Nanobody mutations against a DUF3846 domain-containing protein

The target is a DUF3846 domain-containing protein from Hymenobacter.

Target sequence: MPATATTYQPQLLDPHSAEPRTVSPANGRNFRLAELYQLLDCQTVEVVRLSDELILIIDEEGKFRQPAYLNLLATYLWYQHQPQARGVDSIVGRALLCHDKQFK

Starting nanobody: QVQLQESGGGLVQPGSSLRLSCAASGFDFKNYYMHWVRQAPGKGPEWVSSINSDGDTTNYATSVKGRFSISRDNPSKTLYLQMNSLRPEDSAVYYCARPRGNYFTPNVEYLPYRGQGTQVTVSS

Predicted structure:
Amino acid sequence: MPATATTYQPQLLDPHSAEPRTVSPANGRNFRLAELYQLLDCQTVEVVRLSDELILIIDEEGKFRQPAYLNLLATYLWYQHQPQARGVDSIVGRALLCHDKQFK
Amino acid sequence: QVQLQESGGGLVQPGSSLRLSCAASGFDFKNYYMHWVRQAPGKGPEWVSSINSDGDTTNYATSVKGRFSISRDNPSKTLYLQMNSLRPEDSAVYYCARPRGNYFTPNVEYLPYRGQGTQVTVSS
């Protein structure tokens, strides 16, 4: 019996929406790459680590899109966990907030 | 394909300066944050400094801030680290590093592309 399924509810953070949207991995445990590509509308992903437990999964090439939309909430969360990023970098496009174990 | 070649290390006395260089090839250098990472014997790798793609934004670990200066020359695809006021605790192998992706990270697990390193030894 799988005893390791996380109870964390992943959140999709869209730059055009004021509210995060709760999403779940199809297998109940972790997101497969094909799911991530659909959720994030991309073909390759990058991880921005917030803590030992929490990550943001984003479009690796998001900064090169035309246009690239600033993701205020994802950027704010990043700065709370990684203050060194403040004034240095920011998140663009959709971001998936999830537990580290939900990304394989 | 990604190739990074560090140089400029050496054996110096405390208080000395060294300038490290890193020649990059096999990727579009001007599009990436570039980093310096160091590893002392028996210790895990430690992030030292980062510079953004345009070269106008830099970041430093607390232990080196005010003493080290990172810079880059995009036309020559070269990254630099000027190290002043060197201390024995700065002794390490220094690596030029490129992140996997395109975002700033001080987390060395996301800096997998590195060269062979250049040894810096600070002792009397």

All structures and outcomes here are computed rather than measured, so real binding may differ.

1. F104D mutates CDR3 of the starting nanobody, our first reference (numbering is sequential along each chain, not an antibody scheme). F104 rests against target W78, Q84, A85, V88 and D89, and its backbone hydrogen bonds to D89. Predicted binding is greatly reduced. The variant cannot be placed on the target with confidence, so its contacts are unknown. Aspartate probably fails to cover this largely nonpolar patch, and it brings a negative charge close to D89.

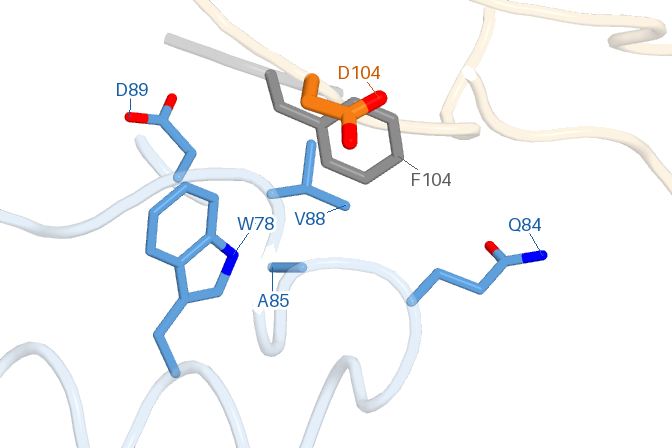
F104D laid onto the reference pose, with the old side chain in gray, the new one in orange, and target W78, Q84, A85, V88 and D89 in blue. Throughout, dashed lines are the polar contacts of just the one model drawn; the text follows the consensus of the predictions, so the two can differ.

2. F104M puts a flexible, nonpolar side chain in place of the same ring, next to target W78, A85 and V88. The variant scores far below the reference and has no reliable bound structure. Since methionine adds no charge, the likely problem is the loss of the broad, rigid face of phenylalanine.

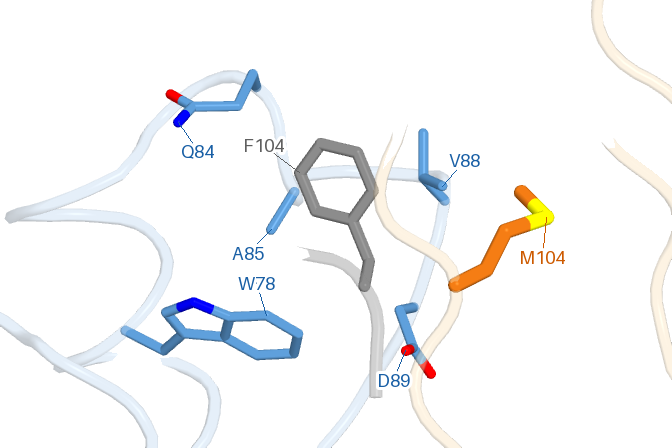
F104M beside target W78, Q84, A85, V88 and D89.

3. N102G removes a CDR3 side chain that hydrogen bonds to the backbone of target E60 and leans on F64. The backbone of N102 also bonds to target E46 and K63. Predicted affinity falls sharply, and the binding mode becomes uncertain. Glycine could in principle keep the backbone bonds, which suggests that the side chain contacts matter or that the loop becomes too flexible.

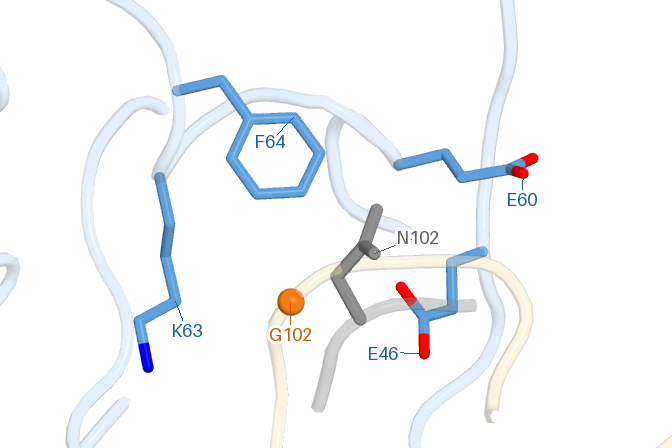
N102G with target E46, E60, K63 and F64.

4. Y103R changes the CDR3 tyrosine lying among target E46, V48, I58, K63, W78 and I91. Its hydroxyl hydrogen bonds to the backbone of target V92, and its own backbone bonds to E46. Predicted binding is reduced. Arginine forms salt bridges with target E46 and D89 and bonds to the S90 backbone, but sits near the positive K63. Elsewhere, binder N102 loses its bonds to E46 and E60, while binder R100 pairs with E60 and binder N31 and Y32 reach F64. These gains apparently cannot repay leaving the pocket's aliphatic lining.

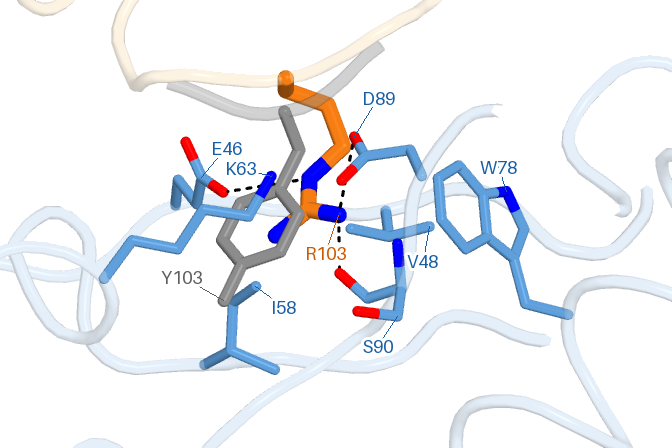
Y103R among target E46, V48, I58, K63, W78, D89 and S90.

5. F104L offers a branched aliphatic side chain to the patch around target W78, A85 and V88 that the phenylalanine covers. The result is a steep fall in predicted affinity. No dependable complex emerges. Taken with methionine, this suggests that hydrophobicity is not enough and that the patch prefers the size and flatness of a ring.

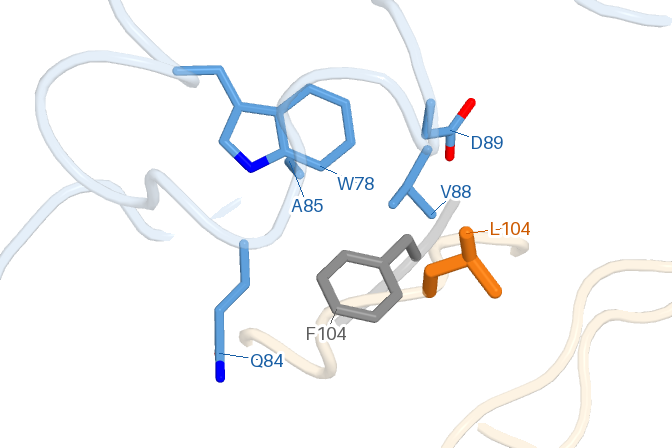
F104L laid onto the reference pose, with target W78, Q84, A85, V88 and D89.

6. E109G deletes the CDR3 carboxylate that forms a salt bridge with target R49. It scores far below the reference. With the nanobody's placement now uncertain, the cost of losing the charge pair cannot be separated from any loosening of the loop by glycine.

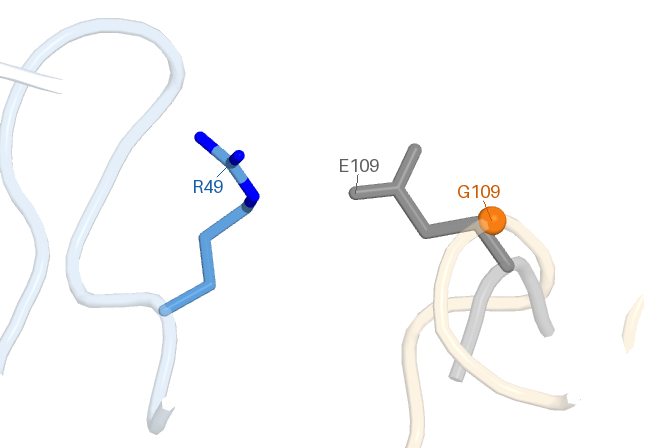
E109G and target R49.

7. N107S shortens a CDR3 residue that only grazes target R49. Predicted affinity falls. Serine makes no consistent target contact, and although binder N31 gains contact with target F64, the bond from binder N59 to the target Q84 backbone disappears, as does the salt bridge from binder E109 to R49. The asparagine may therefore help by shaping the loop and positioning other residues.

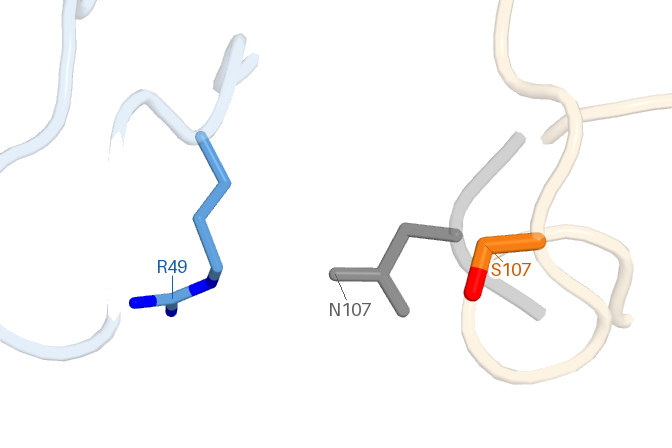
N107S shown with target R49.

8. N102D turns the amide that bonds to the target E60 backbone and touches F64 into a carboxylate of nearly the same shape. Predicted binding is strongly reduced, leaving no trustworthy structure to inspect. Aspartate's side chain cannot donate a hydrogen bond, and its charge would lie near target E46 and E60. Together with the glycine result, this points to a need for the neutral amide.

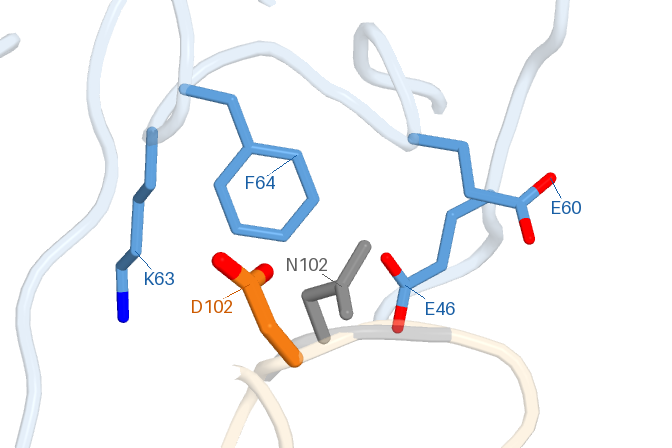
N102D with target E46, E60, K63 and F64.

9. T57K lengthens a CDR2 residue that touches target V88 and gives it a positive charge. The variant scores above the reference and takes its place. Lysine still lies against V88 and forms no new salt bridge, so the contacts do not explain the gain. A general attraction to acidic target residues such as D89 is one possibility.

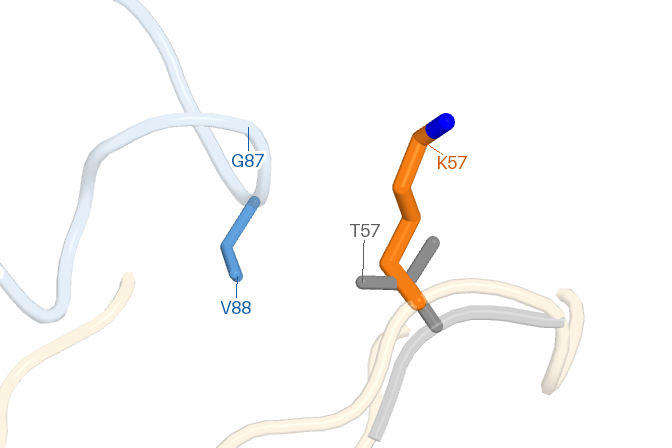
T57K beside target G87 and V88.

10. N31R, made on the T57K background, changes a CDR1 residue with no consistent target contact. Predicted affinity rises, and the mutation is carried forward. Arginine forms a salt bridge with target E61 and lies against F64. Binder P106 also meets target Q82, while binder N59 loses a contact with V88. The benefit probably comes from reach, as the longer side chain finds both an opposite charge and an aromatic surface at the rim.

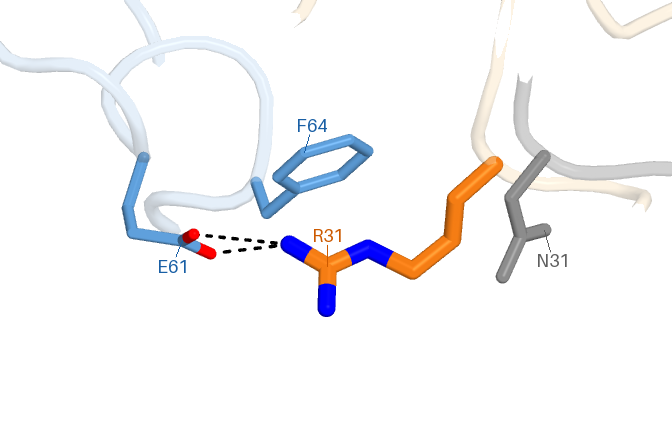
N31R with target E61 and F64.

11. Y103L makes the pocket residue aliphatic. In the current reference, the tyrosine contacts target E46, V48, I58, K63, W78, S90 and I91 and bonds to the V92 backbone. Predicted binding is much reduced. Leucine keeps the nonpolar neighbors but loses K63, S90 and the V92 bond. Binder N59 regains V88, but binder Y33 and N59 lose their hydrogen bonds to D89 and Q84 respectively, and binder F104 parts from W78. A poorer fit here seems to unsettle the surrounding interface.

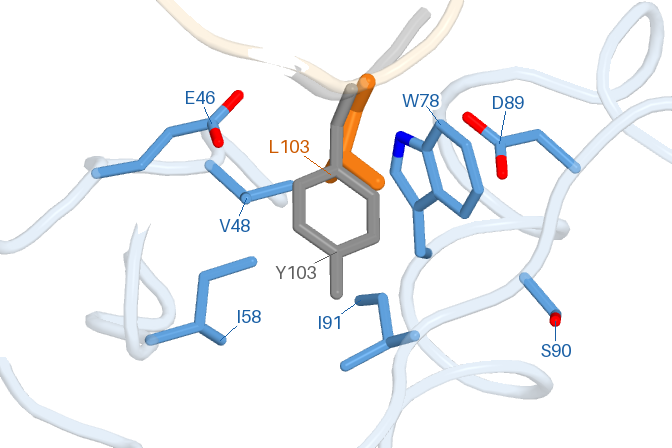
Y103L among target E46, V48, I58, W78, D89, S90 and I91.

12. Y103I places a beta-branched side chain where the tyrosine spans the pocket from target E46 to V92. This variant ends up far below the reference. Isoleucine keeps the backbone bond to E46 but touches only E46, V48 and W78, and binder K57 comes away from target V88. It is probably too short to fill the site.

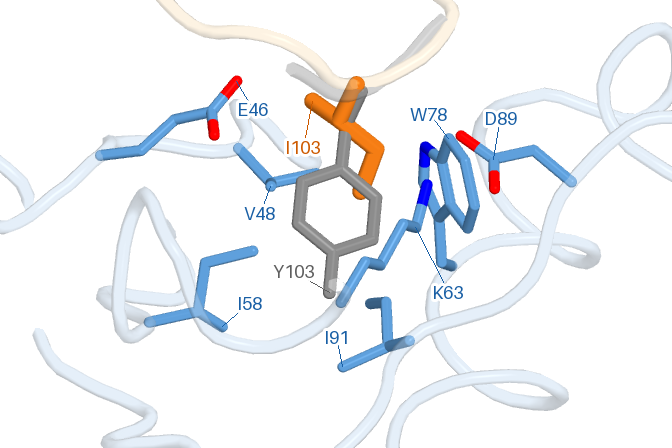
Y103I with target E46, V48, I58, K63, W78, D89 and I91.

13. Y103S trades the phenol, which touches target V48, I58 and I91 and bonds to V92, for a small alcohol. Predicted affinity falls a long way, and no bound arrangement is predicted with confidence. A hydroxyl so close to the backbone presumably cannot reach V92, and most of the pocket would be left empty.

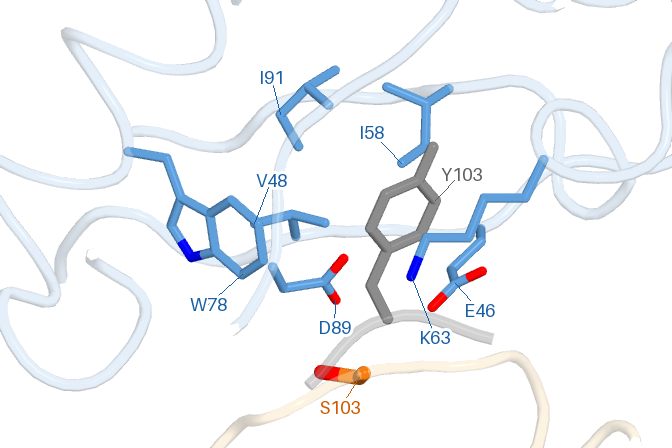
Y103S laid onto the reference pose, with target E46, V48, I58, K63, W78, D89 and I91.

14. Y33F removes the hydroxyl from a CDR1 tyrosine that rests on target V88 and D89 and hydrogen bonds to D89 and the V88 backbone. Predicted binding is improved, so Y33F joins T57K+N31R in the reference. The ring still contacts both residues without those bonds, and binder N59 returns to V88. A hydrogen bond helps only if it repays the loss of bonds to water, and these may not have done so. The smaller ring may also let its neighbors settle closer.

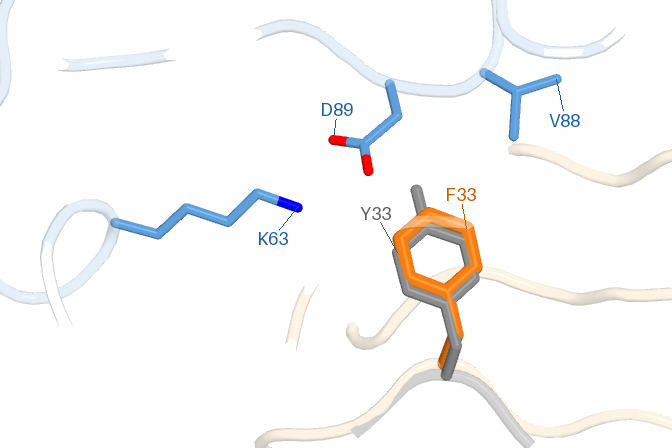
Y33F beside target K63, V88 and D89.

15. Y103F removes the hydroxyl from the CDR3 tyrosine, where it bonds to the target V92 backbone. The variant scores far below the new reference. Phenylalanine retains target E46, V48, I58, K63 and I91 but loses the V92 bond and contact with W78 and S90, while binder F104 picks up Q82. Unlike the hydroxyl at position 33, this one appears crucial, perhaps because it seats the ring and satisfies a backbone group shielded from water.

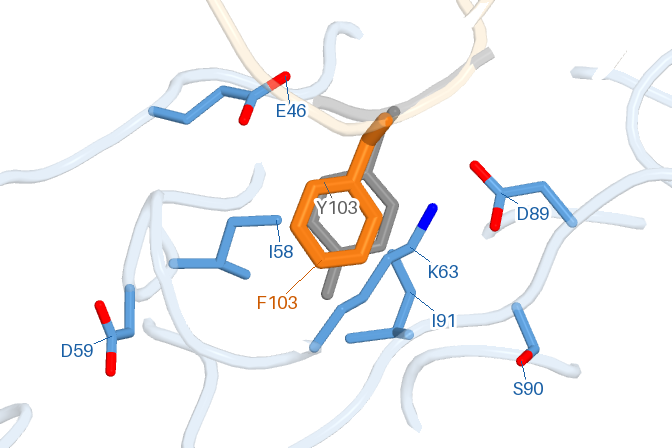
Y103F among target E46, I58, D59, K63, D89, S90 and I91.

16. Y103K substitutes a flexible cation for the ring that lies between target E46, K63 and the nonpolar pocket lining. There is a large fall in predicted affinity. Lysine touches only V48. Binder R31 loses its salt bridge to E61, and binder N102 its bonds to E46 and E60, while binder R100 pairs with E60 and binder Y32 meets F64. The resemblance to Y103R suggests that a positive side chain fits this pocket poorly and shifts the loops around it.

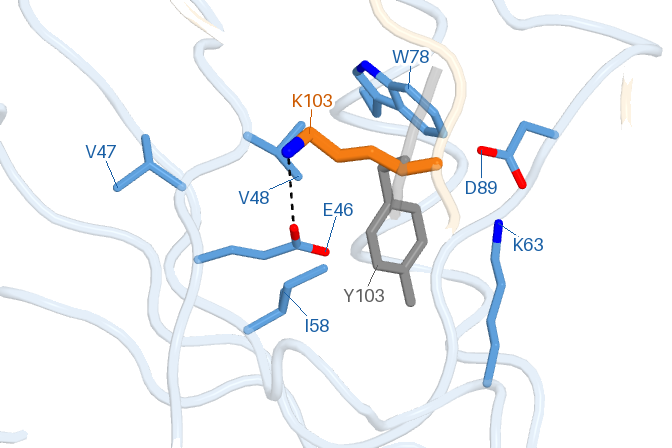
Y103K with target E46, V47, V48, I58, K63, W78 and D89.

17. R100H replaces a CDR3 arginine in marginal contact with target E60. Predicted binding is essentially unchanged, and the reference keeps R100. Histidine likewise only skims E60. The salt bridge seen in Y103R and Y103K is absent from the reference, so there is probably little to lose here.

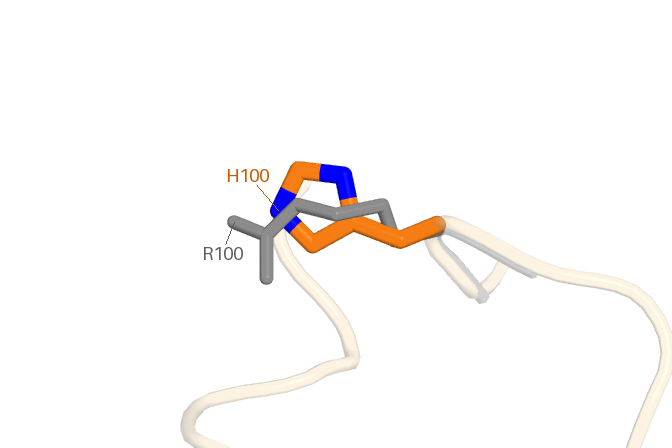
R100H, with no target residue near enough to be drawn.

18. Y103N puts a short amide in place of the tyrosine that fills the pocket and bonds to target V92. Predicted binding is heavily reduced. Asparagine keeps the backbone bond to E46 and finds new hydrogen bonds to target D89 and the S90 backbone, but gives up V92 and the nonpolar lining. As with arginine, new polar partners seem a poor substitute for filling the pocket.

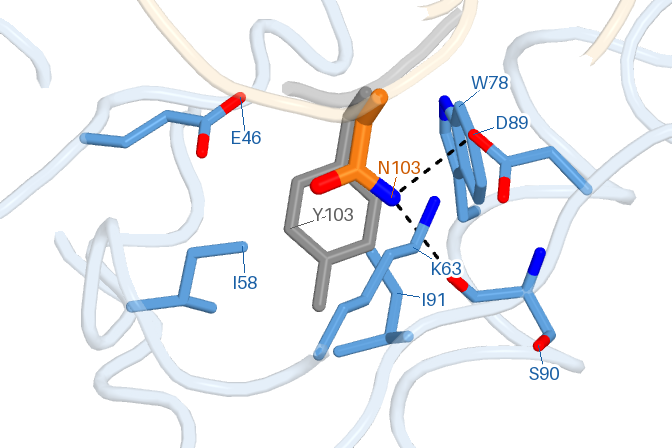
Y103N among target E46, I58, K63, W78, D89, S90 and I91.

The best design overall is N31R+Y33F+T57K, which scores far above the starting nanobody and has a confidently predicted interface.

Final sequence: QVQLQESGGGLVQPGSSLRLSCAASGFDFKRYFMHWVRQAPGKGPEWVSSINSDGDKTNYATSVKGRFSISRDNPSKTLYLQMNSLRPEDSAVYYCARPRGNYFTPNVEYLPYRGQGTQVTVSS

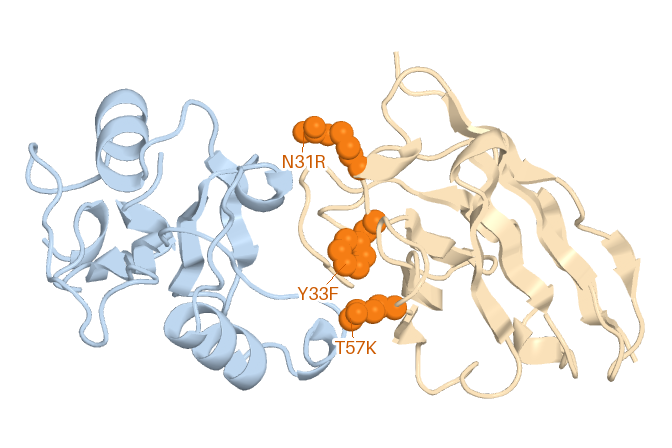
The whole final complex, with the target in pale blue, the nanobody in pale orange and the side chains of N31R+Y33F+T57K as orange spheres.

The predictions favor a binder built around N102, Y103 and F104 in CDR3. Position 102 does best with a neutral amide that can donate a hydrogen bond to the target E60 backbone. Position 103 calls for the whole tyrosine, with its ring against target V48, I58, W78 and I91 and its hydroxyl reaching V92. Position 104 prefers an aromatic ring over target W78, A85 and V88.

The predicted gains lie around that core, in CDR1 and CDR2: arginine at 31 to reach target E61 and F64, phenylalanine at 33 against V88 and D89, and lysine at 57 beside V88. Binder position 100 tolerates histidine. Binder N107 and E109 are best retained, even though neither is among the final design's main contacts.

The changes to avoid, according to the predictions, are aspartate at 102 or 104 near the target's acidic residues, glycine at 102 or 109, aliphatic substitutes for the rings at 103 and 104, and a positive charge, a small polar residue or loss of the hydroxyl at 103.